Q: The target is a bacterial nitroreductase: MDLASADALLTTTRAVRKRLDFSRPVARETVLECVRISQQAPTGGNSQSWRWIIVDDADKRKEVAKLFQDAIGTRFTEASNAAKAAGNDQSARVYAGAQYLVDRFHEVPIHAIACLEGAFPPEFAAMAGSSIYPAVWSFQLALRARGLGSTLTTGLGMVSQEEKTRVLGIPDDVTVYALLPVAYTIGTDFKPAARPPAESIVHWNGW

The starting design is a minibinder: DEELKNFMKEFLMDYKDDFEDLKSEPVLDNESYMNRLLEDFKKFLKEKGYDSDGLTFEEFKELFEEVYKELYEN

Predicted complex (target, then binder):
């Protein structure tokens, strides 16, 4: 394995909110290849209960965006304004960027929705997360390698099951865990984000 | 217009993280994205009470390039 290429992929796959090319179509074959790669992620008990809803139809993208927009409203703008008033400009930009993406979500060419099939009572939330989020991250890495960008939101969790069934046909025993806007990025030479030294977040043999 | 330039500076500060995340900045070469930025800038100006009806894409692009260089290249 070429370590330099592997490490570059792992350290430069950034969440992308604004630098998405809304005018460039994304082929279904590209998305399917990224899903295929994600199937190699670990799951609880090798259950492989992951299911994907990939939305590319313009009218359906508007419907999905409306669910997300209605759930969020102006909450991120409000958070941005509060952060600015408190003198925290970086947080204000993060929230403004989140709201930007919410407000323009219908323009994003692909909405990828990650689900688990099967009942997961609340006391098994950690097991459910461990069965879907590794696959979602692998999907995002595969996208990055192909010049696509994404971010992960759990915002559809605020939407009722009834509304998700009405818009997407999601069965009662299928739960949504992530919504990812997907598009080609404008530029691909991302830098690693600033992070503290690994030693500062590691506790050997105990806390 | 110095007032317009100051509004562009304020507008682009929201993009600070975006412009700093890449090793090189290709945004100027993407006409679709530049038009999206113009639409967003006109909305920002309207919220500030500044009349942008006469602002052309080419004038916007020139102003963007000038302010971007001041904020992020020097």
């Amino acid at each position: 394995m070429d370590l330099a290429s592997a490490d570059a992929l792992l350290t430069t796959t950034r969440a992308v909110r604004k630098r998405l090319d809304f005018s460039r179509p994304v082929a279904r074959e590209t998305v399917l290849e990224c899903v295929r790669i994600s199937q190699q992620a670990p799951t609880g008990g090798n259950s492989q209960s992951w299911r994907w809803i990939i939305v590319d139809d313009a009218d359906k993208r508007k419907e999905v965006a409306k669910l997300f927009q209605d759930a969020i409203g102006t909450r991120f703008t409000e958070a941005s304004n509060a952060a600015k008033a408190a003198g925290n400009d970086q947080s204000a930009r993060v929230y403004a960027g989140a709201q930007y993406l919410v407000d323009r979500f219908h323009e994003v060419p692909i909405h990828a929705i990650a689900c688990l099939e099967g009942a997961f009572p609340p006391e098994f939330a950690a097991m459910a997360g461990s069965s879907i989020y590794p696959a979602v991250w692998s999907f995002q890495l595969a996208l990055r390698a192909r010049g696509l960008g994404s971010t992960l939101t759990t915002g559809l969790g605020m939407v009722s099951q009834e509304e998700k069934t009405r818009v997407l046909g999601i069965p009662d025993d299928v739960t949504v865990y992530a919504l990812l806007p997907v598009a080609y990025t404008i530029g691909t030479d991302f830098k690693p984000a600033a992070r503290p030294p690994a030693e500062s977040i590691v506790h050997w043999n105990g806390w | 217009d110095e007032e317009l330039k100051n509004f562009m500076k304020e507008f682009l500060m929201d993009y600070k993280d975006d412009f700093e995340d890449l090793k090189s900045e290709p945004v100027l070469d993407n006409e679709s994205y530049m038009n999206r930025l113009l639409e967003d800038f006109k909305k920002f100006l309207k919220e500030k009470g500044y009349d942008s009806d006469g602002l052309t894409f080419e004038e916007f692009k020139e102003l963007f390039e000038e302010v971007y260089k001041e904020l992020y290249e020097n």

A: The structures are models, and every effect on binding described here is computed rather than measured.

Q: The first step is E25K+Y72F. Binder Glu25 forms a salt bridge with target Arg19, while binder Tyr72 has no steady target contact. What happens?

A: The pair is predicted to bind better and becomes the current lead. Neither new residue holds a steady contact, but binder Asp21 switches its salt bridge from target Arg14 to Arg19, and binder Val27 packs against Arg19. Any benefit is probably indirect.

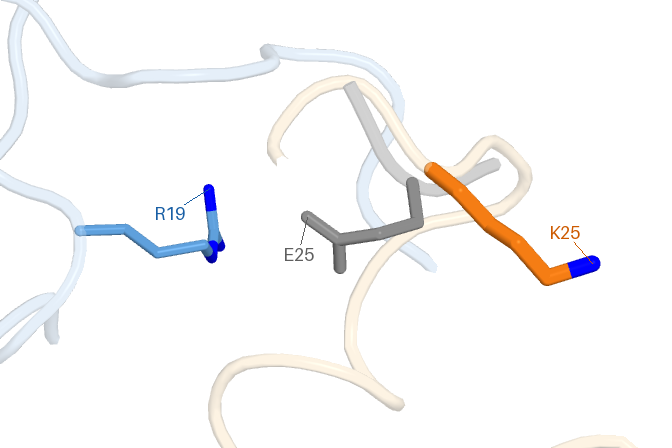
E25K is shown near target Arg19, with the old side chain gray, the new one orange and target residues blue. The close-ups each come from a single predicted structure, whose polar contacts are dashed; the description keeps to bonds found in a majority of the models.

Q: What about Y15R+R36H? Binder Tyr15 rests on target Lys18. Binder Arg36 packs against target Phe22 and Arg104, and hydrogen-bonds to Tyr100 and the backbone of Lys18 and Leu20.

A: The calculation strongly disfavors it and finds no reliable binding arrangement. Histidine may lack arginine's reach, and a positive charge beside target Lys18 may be repelled.

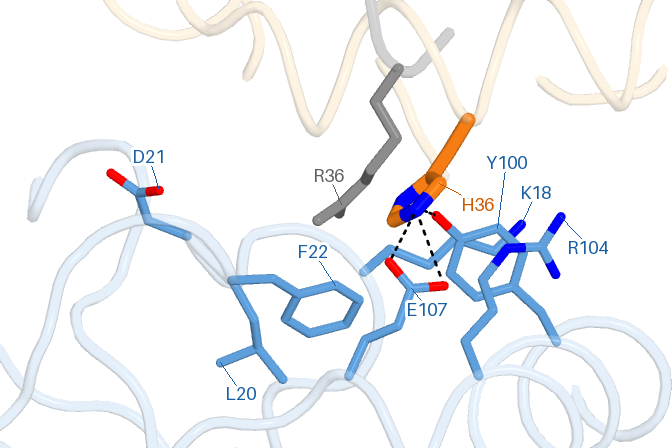
R36H is shown with target Lys18, Leu20, Phe22, Tyr100 and Arg104.

Q: Next is D14E+Y15D+L22F+N30Y. Binder Asp14 grazes target Lys18 and Arg93, and binder Tyr15 lies against Lys18. Binder Leu22 packs on target Arg19, Gly187, Asp189 and Phe190, and binder Asn30 on Ile186.

A: The modelled interaction gets much weaker. Binder Asp15 gains a salt bridge to target Lys18, but binder Phe22 loses target Asp189, and binder Asp21 loses target Arg19 and Phe190. The new bridge apparently cannot compensate, though no single edit can be blamed.

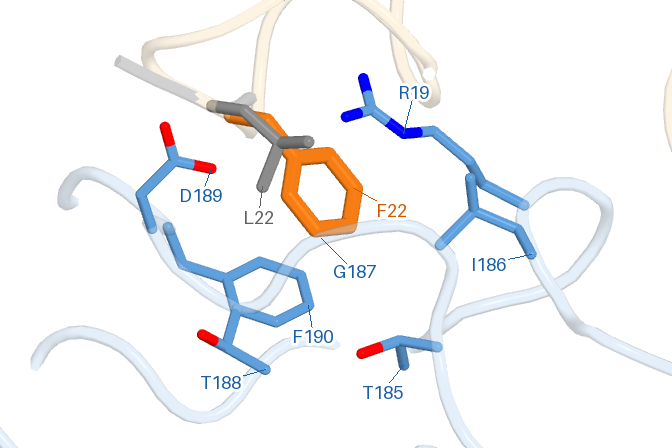
L22F is shown with target Arg19, Gly187, Asp189 and Phe190.

Q: And R36V+D40H? Binder Arg36 reaches target Lys18, Leu20, Phe22, Tyr100 and Arg104. Binder Asp40 hydrogen-bonds to Tyr100 and forms a salt bridge with Arg104.

A: This is far inferior by the score, and its placement on the target is uncertain. Losing a long side chain and a complementary charge together plausibly undoes the third helix's hold.

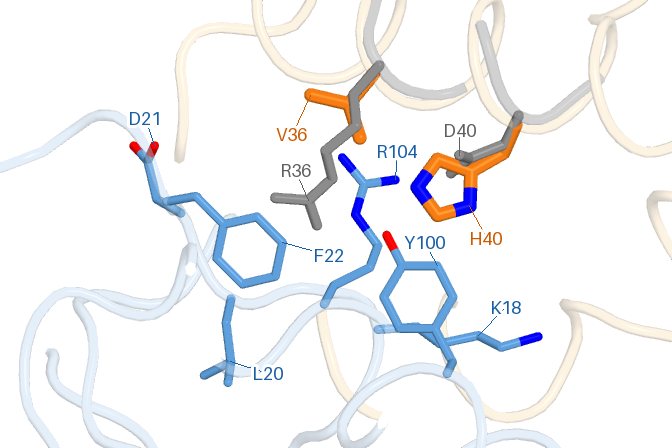
R36V+D40H is overlaid on the earlier design's pose, near target Phe22, Tyr100 and Arg104.

Q: How does D14N+K16L fare? Binder Asp14 only brushes target Lys18 and Arg93, and binder Lys16 packs against Arg93.

A: It is predicted to bind much worse, with no dependable docking. Such modest contacts do not explain so large a drop.

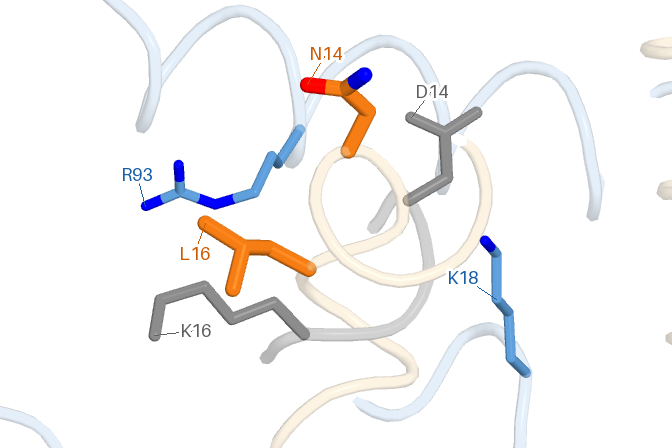
D14N+K16L is shown with target Lys18 and Arg93.

Q: Then D14L+V27G, replacing that lightly engaged Asp14 and binder Val27, which leans on target Arg19?

A: Predicted binding is about unchanged, so the current lead stays. Binder Leu14 hydrogen-bonds through its backbone to target Lys18. Binder Gly27 hardly reaches Arg19, but binder Pro26 now packs there, perhaps compensating.

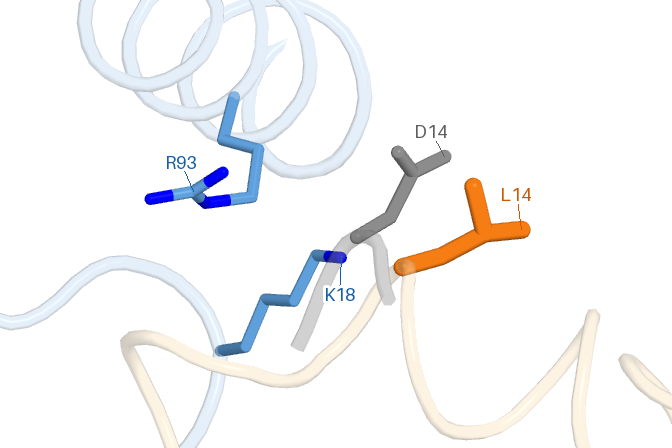
D14L is shown with target Lys18 and Arg93.

Q: What of D14L+R36I? Binder Asp14 skims target Lys18 and Arg93, while binder Arg36 spans from the Lys18 and Leu20 backbone to Tyr100 and Arg104.

A: It is predicted to destabilize the complex greatly. Binder Ile36 makes only glancing contact with target Phe22, Tyr100 and Arg104. Since Leu14 was tolerated in the previous step, the shorter, nonpolar isoleucine is the likelier cause.

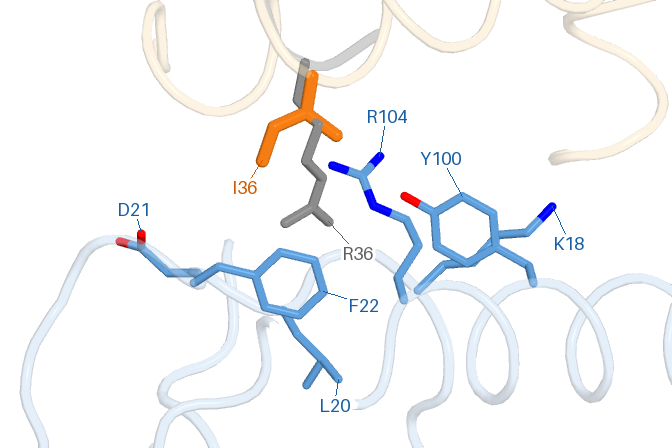
R36I is shown with target Lys18, Leu20, Phe22, Tyr100 and Arg104.

Q: Now Y15F+E20Q. Binder Tyr15 packs on target Lys18, and the backbone of binder Glu20 hydrogen-bonds to target Lys191.

A: The calculation disfavors it. Both contacts survive, so the cause is unclear. Binder Lys16 now sits close to the like charge of target Arg93, and removing an acid may lessen attraction to this basic surface.

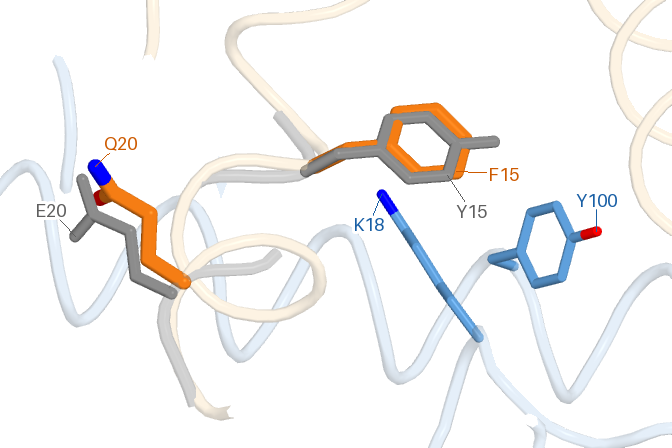
Y15F+E20Q is shown with target Lys18 and Tyr100.

Q: What does D17N+L22H do? Binder Asp17 forms a salt bridge with target Arg93, and binder Leu22 nestles among target Arg19, Gly187, Asp189 and Phe190.

A: Predicted binding is far worse. Binder Asn17 trades the salt bridge for a hydrogen bond, while binder His22 keeps the packing and adds a hydrogen bond to target Asp189. The lost charge pair may matter, as may the greater polarity at 22.

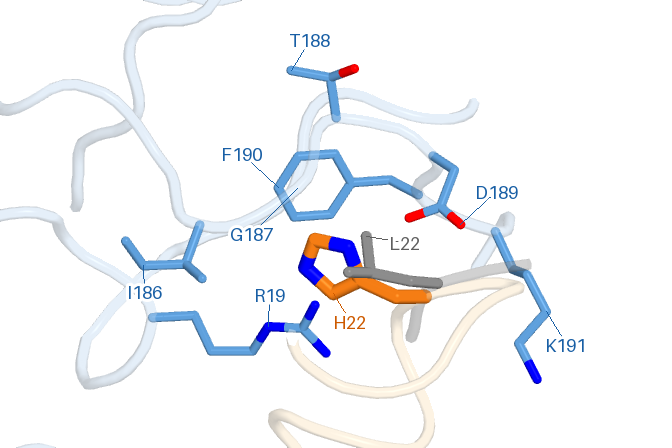
L22H is shown with target Arg19, Gly187, Asp189 and Phe190.

Q: And M13I+D40Y? Binder Met13 scarcely meets target Arg93, while binder Asp40 engages target Tyr100 and Arg104.

A: The modelled interaction becomes much weaker, and no convincing complex emerges. Both replacements of Asp40 remove its charge and add bulk, which suggests a small acid suits this spot, though each came with another edit.

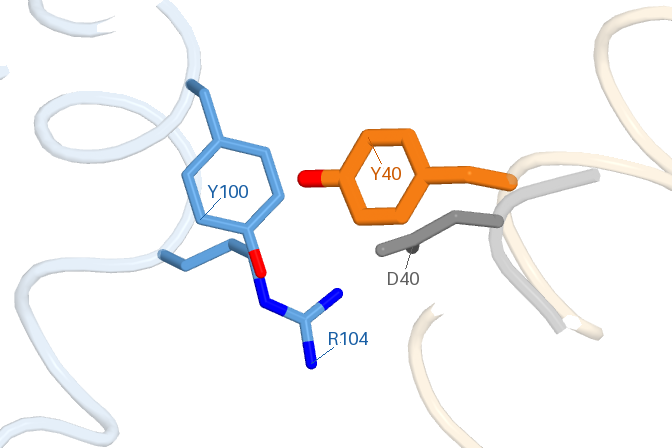
D40Y is shown with target Tyr100 and Arg104.

Q: Next, P26V+S32L. Binder Pro26 packs on target Ile186 and Gly187, and binder Ser32 just grazes target Ser23.

A: This is favored by the calculation and becomes the current lead. Binder Leu32 packs against target Ser23, while binder Val26 only brushes Ile186 and Gly187. Leucine's larger surface and helical preference may help, but the edits are not separated.

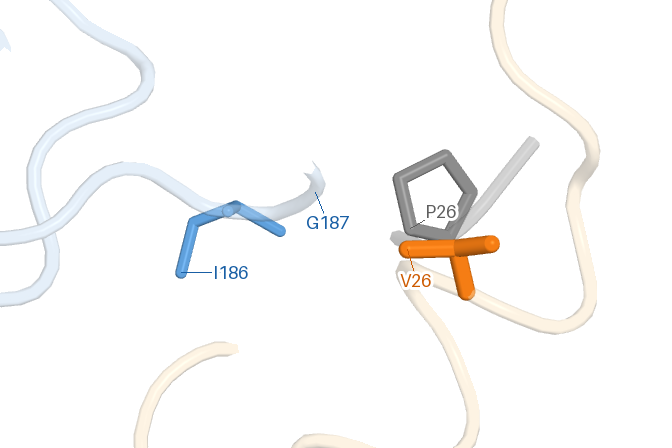
P26V is shown with target Ile186 and Gly187.

Q: What about L32Y+R36Y? Binder Leu32 rests on target Ser23. Binder Arg36 still packs on target Phe22 and Arg104 and bonds to Lys18, Leu20 and Tyr100.

A: It is inferior by the score. Both tyrosines pack on target Phe22, and binder Tyr36 hydrogen-bonds to target Glu107. However, arginine's hydrogen bonds disappear and binder Asp40 loses target Tyr100, so the rings may disturb neighboring contacts.

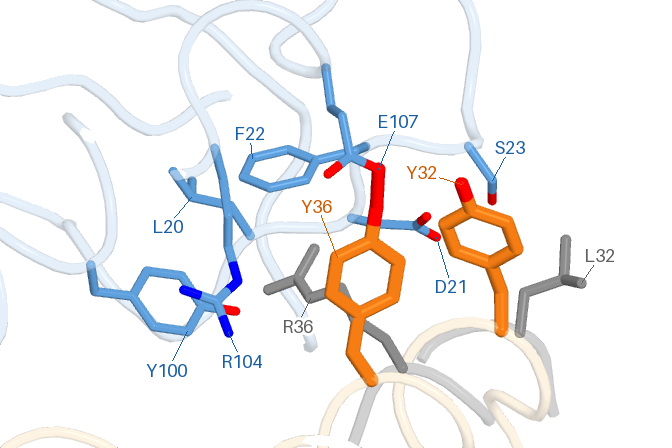
L32Y+R36Y is shown with target Phe22, Ser23, Tyr100, Arg104 and Glu107.

Q: How about F19I+Y33H? Binder Phe19 packs against target Arg19. Binder Tyr33 lies on target Ile186 and hydrogen-bonds to the backbone of target Lys18.

A: A large destabilization is predicted, leaving the binding mode unresolved. Histidine probably cannot reach as far as tyrosine's hydroxyl, and isoleucine offers target Arg19 no flat ring. Either edit could also disturb the binder's fold.

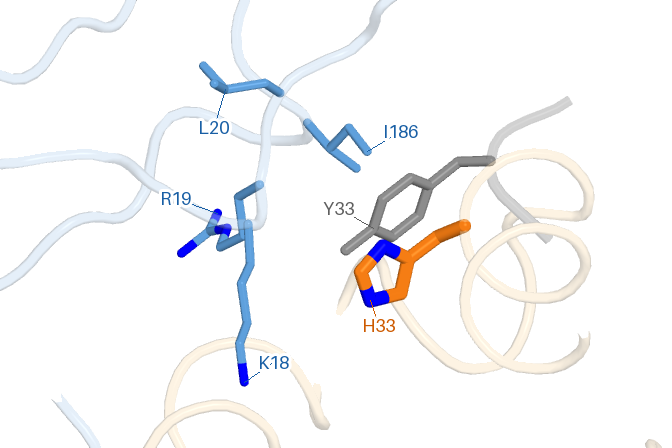
Y33H is shown with target Lys18, Arg19, Leu20 and Ile186.

Q: Then D14L+D18E+L22V+K43E? Binder Asp14 lightly contacts target Lys18 and Arg93. Binder Asp18 and Leu22 both pack on target Arg19, with Asp18 also bonding to it through its own backbone. Binder Lys43 has no steady partner.

A: The combination is predicted to stabilize the complex and becomes the current lead. Binder Glu18 packs along target Val16 through Arg19 and hydrogen-bonds to the backbone of Arg17, Lys18 and Arg19. Its extra carbon plausibly brings the carboxylate within reach of this loop, though no variant isolates it.

Binder Leu14 now packs on target Ala96, and binder Tyr15 on Tyr100. Binder Val22 keeps target Arg19, while binder Glu43 stays unengaged. Binder Arg36 loses its hydrogen bonds to target Lys18, Leu20 and Tyr100, so those appear dispensable here.

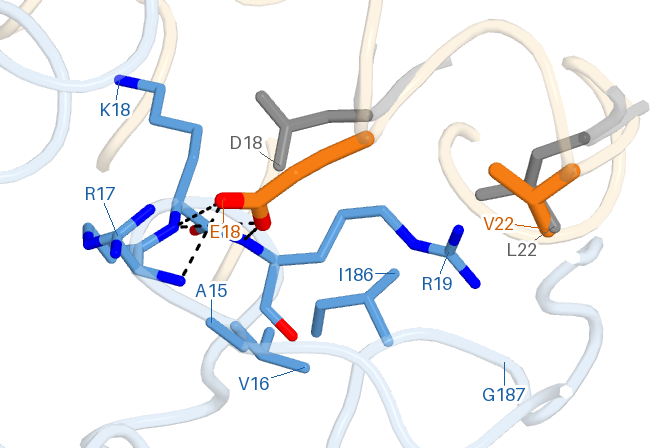
D18E+L22V is shown with target Val16, Arg17, Lys18 and Arg19.

Q: What does F11V+E18D do? Binder Phe11 hardly contacts target Lys18, and binder Glu18 runs along the target loop from Val16 to Arg19.

A: It is strongly disfavored, with no trustworthy placement. Shortening Glu18 probably costs its bonds to the loop. Yet earlier leads docked with Asp18, so losing Phe11 may also matter, perhaps through the binder's own packing.

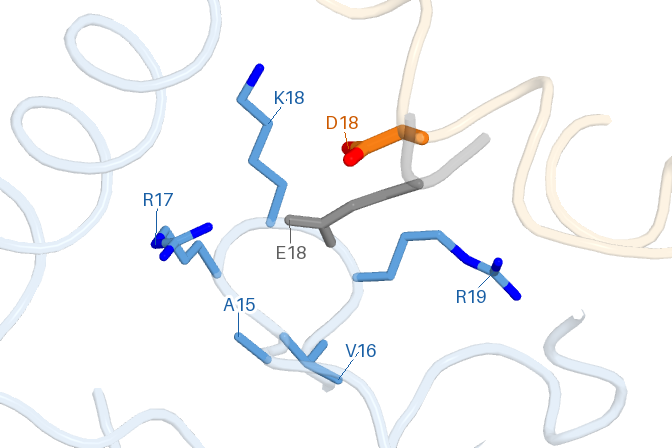
E18D is shown with target Val16, Arg17, Lys18 and Arg19.

Q: And L14E+Y15D? Binder Leu14 packs on target Ala96, and binder Tyr15 on target Lys18 and Tyr100.

A: The design is predicted to bind far worse and finds no settled position. The same two acids appeared in an earlier, much weaker variant. This patch seems to prefer packing to added charge, despite the basic residues nearby.

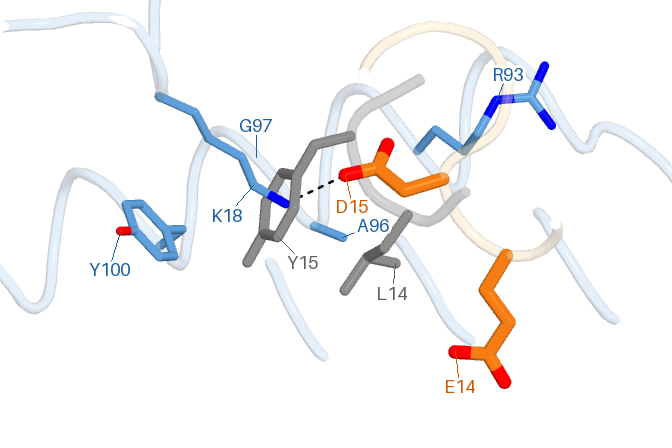
L14E+Y15D is shown with target Lys18, Arg93, Ala96 and Tyr100.

Q: Which design is best overall?

A: The one carrying E25K+Y72F, P26V+S32L and D14L+D18E+L22V+K43E. It has a confidently modelled interface and is predicted to bind far better than the start.

Its sequence is: DEELKNFMKEFLMLYKDEFEDVKSKVVLDNELYMNRLLEDFKEFLKEKGYDSDGLTFEEFKELFEEVYKELFEN

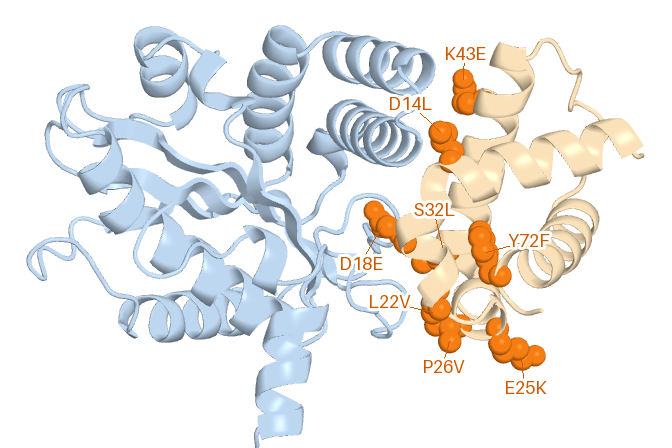
The final complex has the target in pale blue, the binder in pale orange and side chains that differ from the start as orange spheres.

Q: What does this target want from a binder?

A: The predictions favor well-placed acids against its basic surface: binder Glu18 along the backbone of target Arg17 to Arg19, binder Asp17 at Arg93, binder Asp21 at Arg14, and binder Asp40 at Lys18, Tyr100 and Arg104.

Around these, they favor aromatic packing: binder Tyr15 on target Lys18 and Tyr100, binder Phe19 on Lys18 and Arg19, and binder Tyr33 on Ile186. Aliphatic side chains suit binder positions 14, 22 and 32, facing target Ala96, Arg19 and Ser23. Position 36 does best with a long arginine, which packs on target Phe22 and pairs with Glu107.

The calculation disfavors designs that replace Arg36, neutralize Asp17 or Asp40, shorten Glu18, put a charge at 15 or a ring at 22, or shrink the aromatics. Because every step combines edits, these preferences for individual positions remain inferences.